Q: A tryptophan on a loop, between a proline and a histidine, marks this site on a ThuA-like domain-containing protein.

The target sequence is: MRALILSGAGRYADPWHPFAETSERLAGILRGQGLEVETSEDVDARLAALTEDDPDLLVLNVGDPAHTGEPDPEAEARGREGLLAYLGRGHPLLASHVTSTSLRGIPEWEAILGGVWVRGTTFHPDRGPATILVHPDRDPLVAGLGDFTVVDERYTDLRVDPAVVALASHEHEGREHPLIWARRYGDAKVFYDALGHDAASYDAPTHRRILERAVRWLVS

The starting binder, a nanobody, is: ELQLVESGGGLVQAGGSLTVSCAASGRTISGYDLGWSRQAPGKERELVAVIKKDGSTKYADTVKGRFTISRDNAKNTLYLQMNSLKPEDTAMYYCAAGDERRNEPIYWGQGTQVTVSG

How do the two meet?

A: Every structure and outcome here is computed, so anything said about binding is a prediction, not a measurement. Numbering is sequential along each chain, with no antibody scheme. That tryptophan is target Trp16, which hydrogen-bonds to binder Asp33 in CDR1. CDR3 supplies most other contacts, reaching target residues that include His67, Trp117 and His124.

Q: What does K53Q/G98S/E100R do to the binder? Lys53 grazes target Asp126, and Gly98 grazes target Trp16. Glu100 rests against target Trp16 and His124, bonds to the latter through its backbone, and lies near the like-charged target Glu153.

A: This variant ranks far lower than the start, which remains the current lead. It has no reliable predicted pose, so contacts cannot show which mutation is responsible.

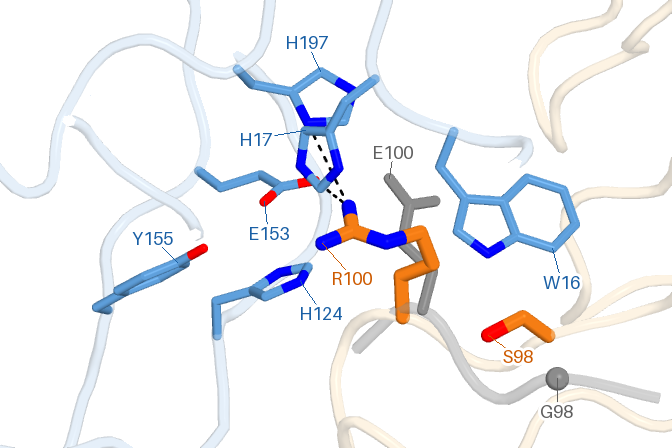
E100R and G98S are shown with old side chains in gray, new ones in orange, and target residues, including Trp16, His124 and Glu153, in blue. Each close-up shows one of several predicted models, with close polar atoms joined by dashes; the discussion ignores those that don't recur across predictions.

Q: And D99T/R101K/R102K, in CDR3? Asp99 brushes target Trp16, Arg101 bonds to target His124 and forms a salt bridge with Asp126, and Arg102 contacts target Trp117 and Phe123.

A: It is far inferior by the score, again without a dependable pose. Lysine keeps arginine's charge but offers fewer hydrogen bonds, which might matter, though no mutation is isolated.

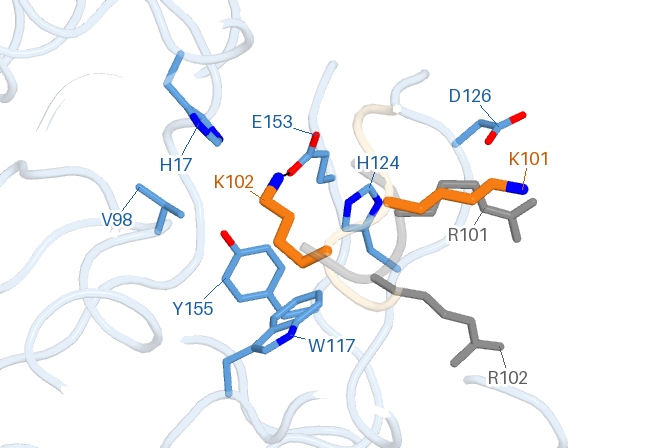
R102K and R101K appear with target Trp117, His124 and Asp126.

Q: What about K53R/G98K/N103Y? Lys53 and Gly98 make only those glancing contacts, while Asn103 in CDR3 hydrogen-bonds to target His67 and Thr101 and leans on Trp117.

A: It ranks higher and becomes the current lead. The pose shifts, and binder Arg101 loses its salt bridge. Binder Tyr103 settles among target Asp14, His17, Asp64, His67, Val98, Thr101, Trp117 and Arg119, hydrogen-bonding to Asp14 and the Asp64 backbone. Binder Lys98 lies against target Trp16, while Arg53 has no lasting contact. A ring with a polar tip plausibly suits this partly polar pocket, but the gain belongs to the mutations jointly.

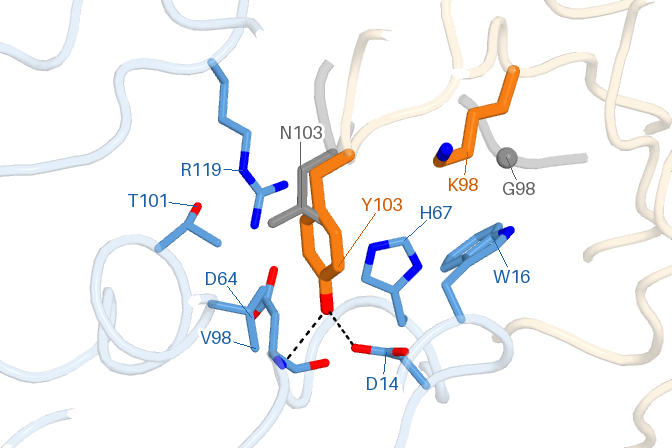
N103Y and G98K are drawn with target Asp14, Trp16, Asp64 and His67.

Q: Binder Lys58, in CDR2, sits against target Pro15. How does K58W fare?

A: The modelled interface improves, and the mutation is carried forward. Trp58 keeps the contact with target Pro15 and also reaches target Thr68. The broad indole probably covers the proline ring and the nearby threonine better than a thin, flexible lysine can.

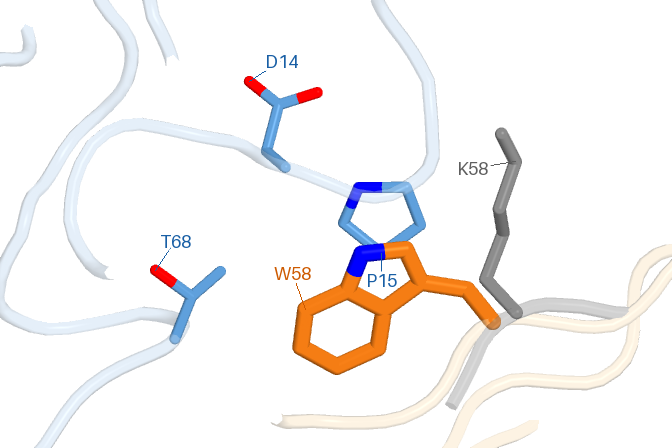
K58W is shown beside target Asp14, Pro15 and Thr68.

Q: In the current lead, Tyr103 hydrogen-bonds to target Asp14, His67 and the Asp64 backbone. What happens with Y103F?

A: The variant ranks far lower. Phe103 still occupies the pocket but loses those bonds and its packing with target Asp14 and His17. Elsewhere, binder Leu47 loses a backbone bond to target His67. Since only the hydroxyl is removed, it likely anchors the ring and helps position the surrounding interface.

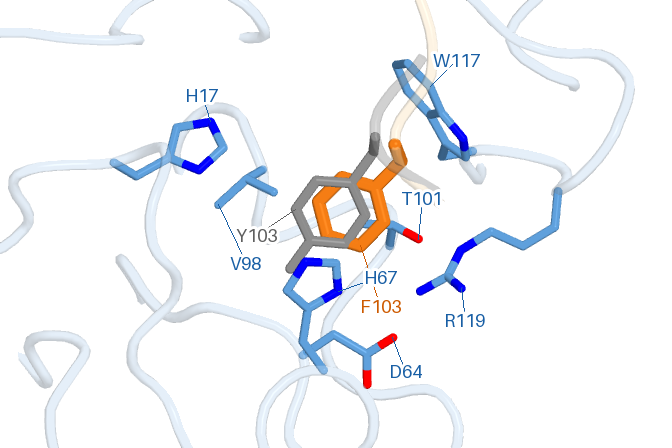
Y103F appears among target Asp64, His67, Trp117 and Arg119.

Q: How about Y32F/K52R/R102Y? Tyr32 in CDR1 has no stable contact. Lys52 in CDR2 bonds to the target Pro15 backbone and rests on Pro15 and Trp16. Arg102 bonds to the backbone at target Gly120 and Thr122 and touches Phe123.

A: It is inferior by the score, so the current lead stays. Phe32 makes no steady contact, Arg52 keeps the bond without the packing, and Tyr102 holds only target Phe123. Binder Glu104 trades bonds to target Trp117 and Gly120 for a salt bridge with Arg119. Any of these losses could contribute.

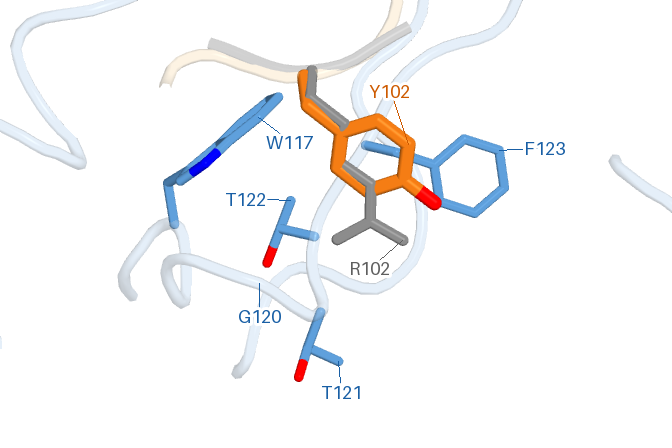
R102Y is drawn with target Gly120, Thr122 and Phe123.

Q: And E100S/R102Y/I106T? Glu100 now has just its backbone bond to target His124, Arg102 has the contacts just described, and Ile106 no longer touches the target consistently.

A: This one ranks higher, and all three mutations enter the current lead. Ser100 hydrogen-bonds to target Asp126, Tyr102 lies against target Thr122 and Phe123, and Thr106 finds no steady partner. A small, neutral hydroxyl may suit that aspartate better than another acid does. R102Y occurs in both a lower and a higher variant, so its own effect is unclear.

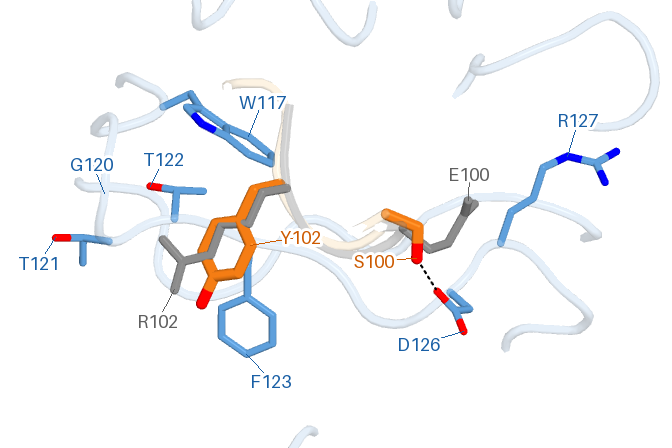
R102Y and E100S are shown with target Thr122, Phe123 and Asp126.

Q: What comes of G31D/Y32F/K52R? Binder Gly31 and Tyr32 lack stable contacts, while Lys52 bonds to the target Pro15 backbone and lies on Trp16.

A: The modelled interface deteriorates. Neither CDR1 position gains a contact. Arg52 retains the bond but leaves target Trp16, and binder Leu47 comes off target Thr68. Lysine may fit beside the indole better than arginine, though the other mutations cannot be excluded.

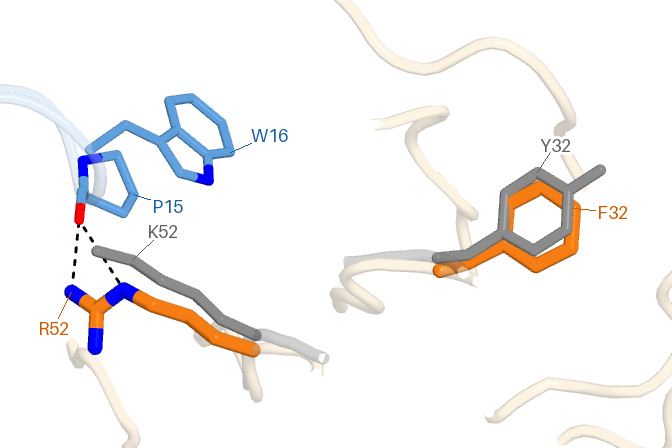
K52R and Y32F appear with target Pro15 and Trp16.

Q: Suppose the set is Y32F/K52R/S56G, where binder Ser56 in CDR2 also has no regular partner?

A: That ranks lower too. Phe32 and Gly56 make no lasting contact, and Arg52 keeps both target Pro15 and Trp16, so lost tryptophan packing cannot be the general explanation. Despite some new contacts elsewhere, binder Tyr103 loses target Asp14 and His17, which may account for the drop.

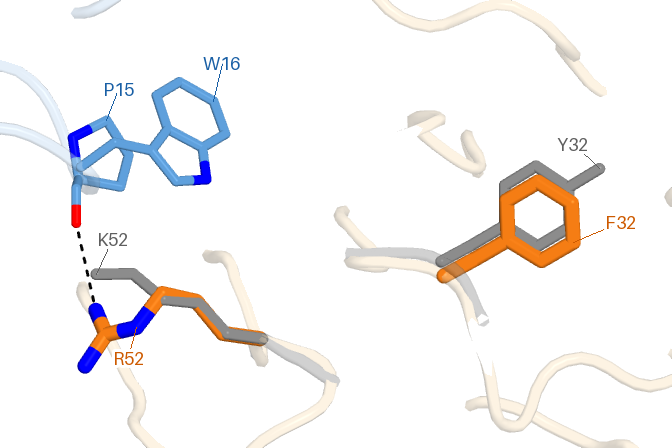
K52R and Y32F in this variant are drawn beside target Pro15 and Trp16.

Q: What about G31D/K52R/K98G? Binder Lys52 and Lys98 both touch target Trp16, and Gly31 has no steady contact.

A: By the score it is far inferior. The pose shifts, with Arg52 forming a salt bridge to target Asp198 while lying against the like-charged target Arg127. Asp31 finds no partner, Gly98 only skims target Trp16, and binder Asp33 loses its bond to that ring. Loosening the hold around the tryptophan may let the binder slide.

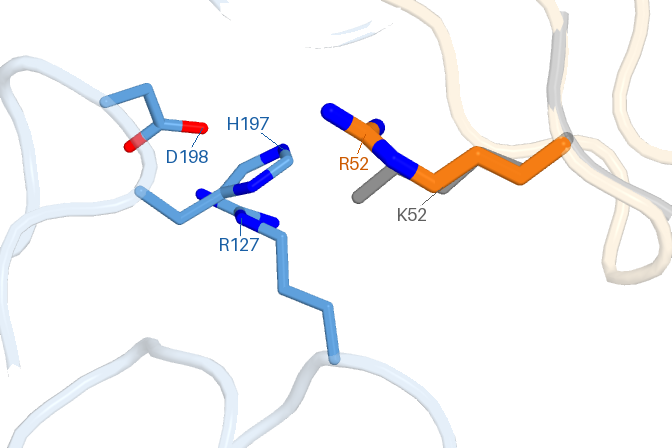
K52R is shown with target Arg127, His197 and Asp198, with the old binder laid onto the new pose.

Q: Binder Tyr102 rests on target Thr122 and Phe123. What does Y102W give?

A: It ranks lower than the current lead. Trp102 adds target Thr121 to those contacts, but binder Tyr103 loses target Asp14, and binder Leu47 loses target Thr68. The larger ring seems to gain local packing at the expense of its neighbor's fit in the pocket.

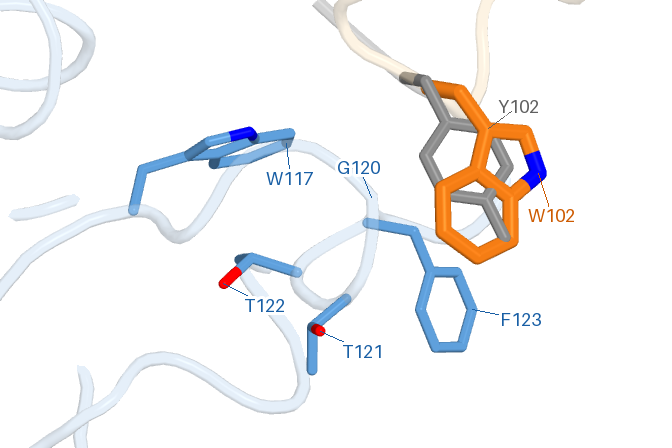
Y102W appears with target Thr121, Thr122 and Phe123.

Q: And D33E, which lengthens the binder acid that hydrogen-bonds to target Trp16?

A: The result is inferior by the score. Glu33 keeps the bond and adds packing against that ring. Binder Tyr103 gains a bond to target Arg119 but loses Asp14, and binder Leu47 again leaves target Thr68. The extra methylene may nudge the binder enough to disturb contacts elsewhere.

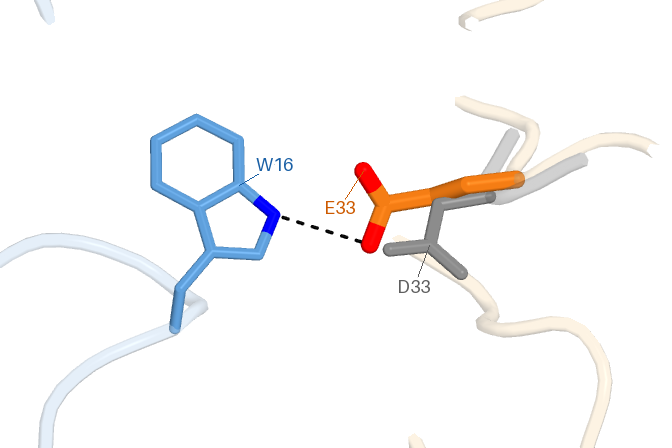
D33E is drawn beside target Trp16.

Q: How does D33R/S100I/Y102F compare? Asp33 bonds to target Trp16, Ser100 bonds to target Asp126, and Tyr102 touches target Thr122 and Phe123.

A: It ranks far lower, and no trustworthy pose emerges to explain why. On chemistry alone, arginine's side chain cannot accept a hydrogen bond from an indole, and isoleucine's cannot donate one to an aspartate, so either could contribute.

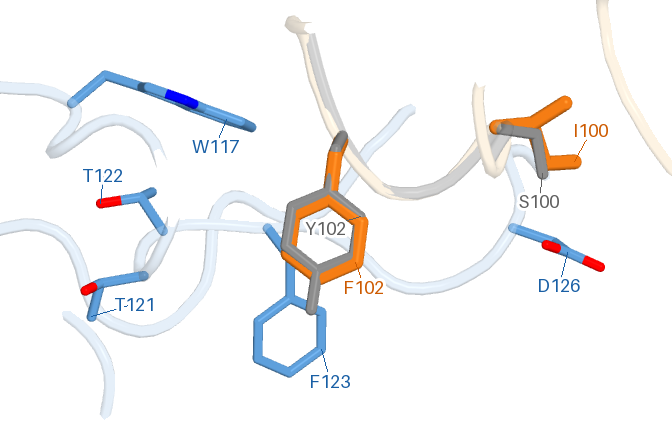
Y102F and S100I are shown with target Thr122, Phe123 and Asp126.

Q: What of D33G/S100N/Y103F? Binder Asp33 and Ser100 make those same bonds, and Tyr103 bonds to target Asp14 and the Asp64 backbone.

A: The modelled interface deteriorates sharply. Gly33 has no stable contact, Asn100 makes a backbone bond to target His124 instead, and Phe103 loses the pocket's hydrogen bonds and some packing. Y103F alone is already very costly, so it may suffice to explain this result.

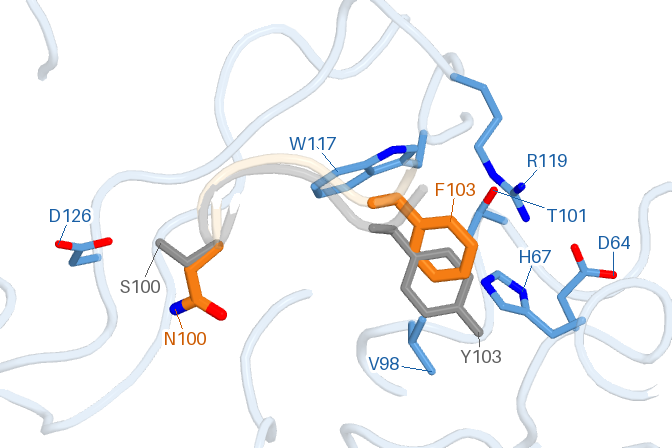
Y103F and S100N appear with target His67, Trp117 and Asp126.

Q: And K52R/S100D/Y103N? Lys52 contacts target Pro15 and Trp16, Ser100 bonds to target Asp126, and Tyr103 fills the pocket.

A: This variant is far inferior by the score. Arg52 keeps only its bond to target Pro15, and Asp100 puts a negative charge near target Asp126. Asn103 bonds to target His67 and Tyr155 and touches Trp117, but gives up most of the pocket. Charge repulsion and lost packing are both plausible causes.

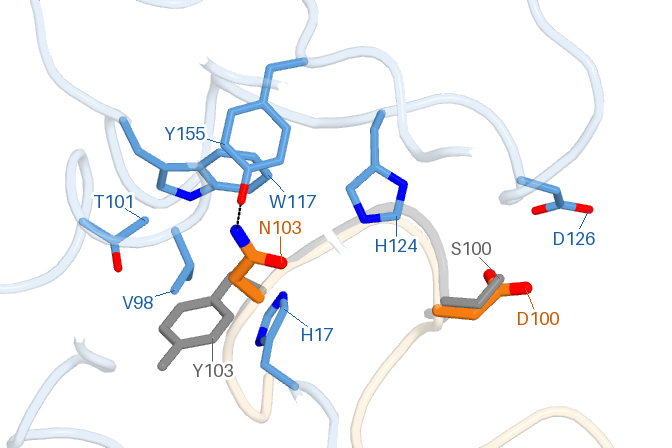
Y103N and S100D are drawn with target Trp117, Asp126 and Tyr155.

Q: Binder Lys98 lies against target Trp16. What does K98G do by itself?

A: It ranks far lower. Gly98 has no lasting contact, binder Ser100 swaps its bond to target Asp126 for one to His124, and binder Tyr103 comes off target Arg119. This isolates the value of Lys98, whose long chain probably covers the indole and helps hold CDR3 in shape, where glycine would add flexibility.

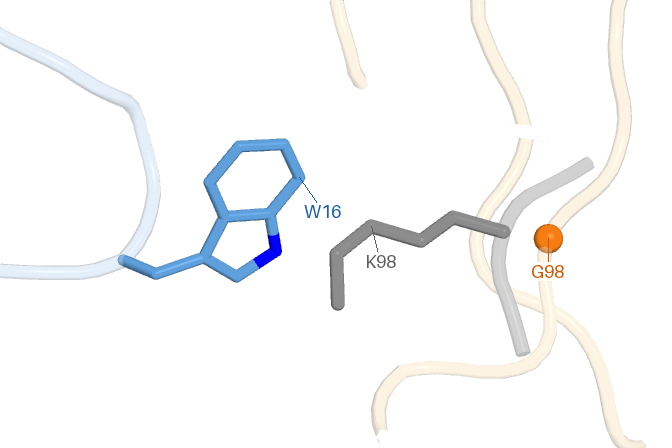
K98G is shown beside target Trp16.

Q: Which design is best overall?

A: The one carrying K53R/K58W/G98K/E100S/R102Y/N103Y/I106T ranks far higher than the start, with a confidently predicted interface.

Its sequence is: ELQLVESGGGLVQAGGSLTVSCAASGRTISGYDLGWSRQAPGKERELVAVIKRDGSTWYADTVKGRFTISRDNAKNTLYLQMNSLKPEDTAMYYCAAKDSRYYEPTYWGQGTQVTVSG

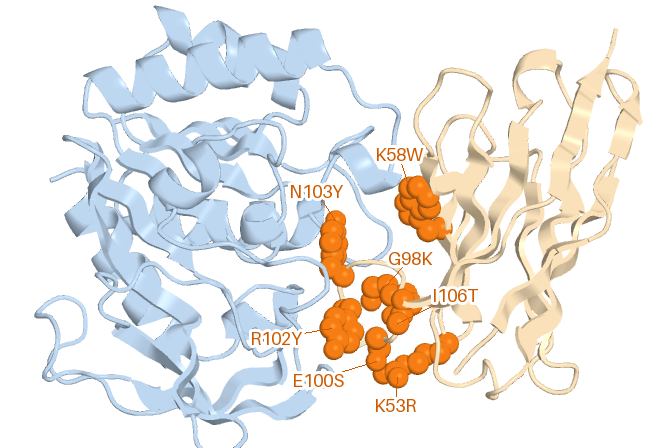
The whole final complex shows the target in pale blue and the binder in pale orange, with side chains that differ from the start as orange spheres.

Q: So what does this target want from a binder?

A: The predictions favor tyrosine at binder position 103, with its ring in the pocket and its hydroxyl reaching target Asp14 and the Asp64 backbone. Around target Trp16, they favor the binder's long Lys98 and a short hydrogen-bond acceptor, Asp33. At binder position 58, a broad tryptophan spans target Pro15 and Thr68. Single mutations support each of these choices.

The evidence is less direct for binder Ser100 beside target Asp126, Tyr102 on target Phe123, and Lys52 at target Pro15. Every variant with K52R ranks lower, but none tests it alone. Binder Leu47 and Arg101 add backbone bonds to target His67 and His124, respectively.

The predictions disfavor removing the hydroxyl at binder position 103, glycine at 98, and probably an acid at 100. They also disfavor enlarging position 33 to glutamate or 102 to tryptophan, where extra local packing comes with the loss of the bond between binder Tyr103 and target Asp14.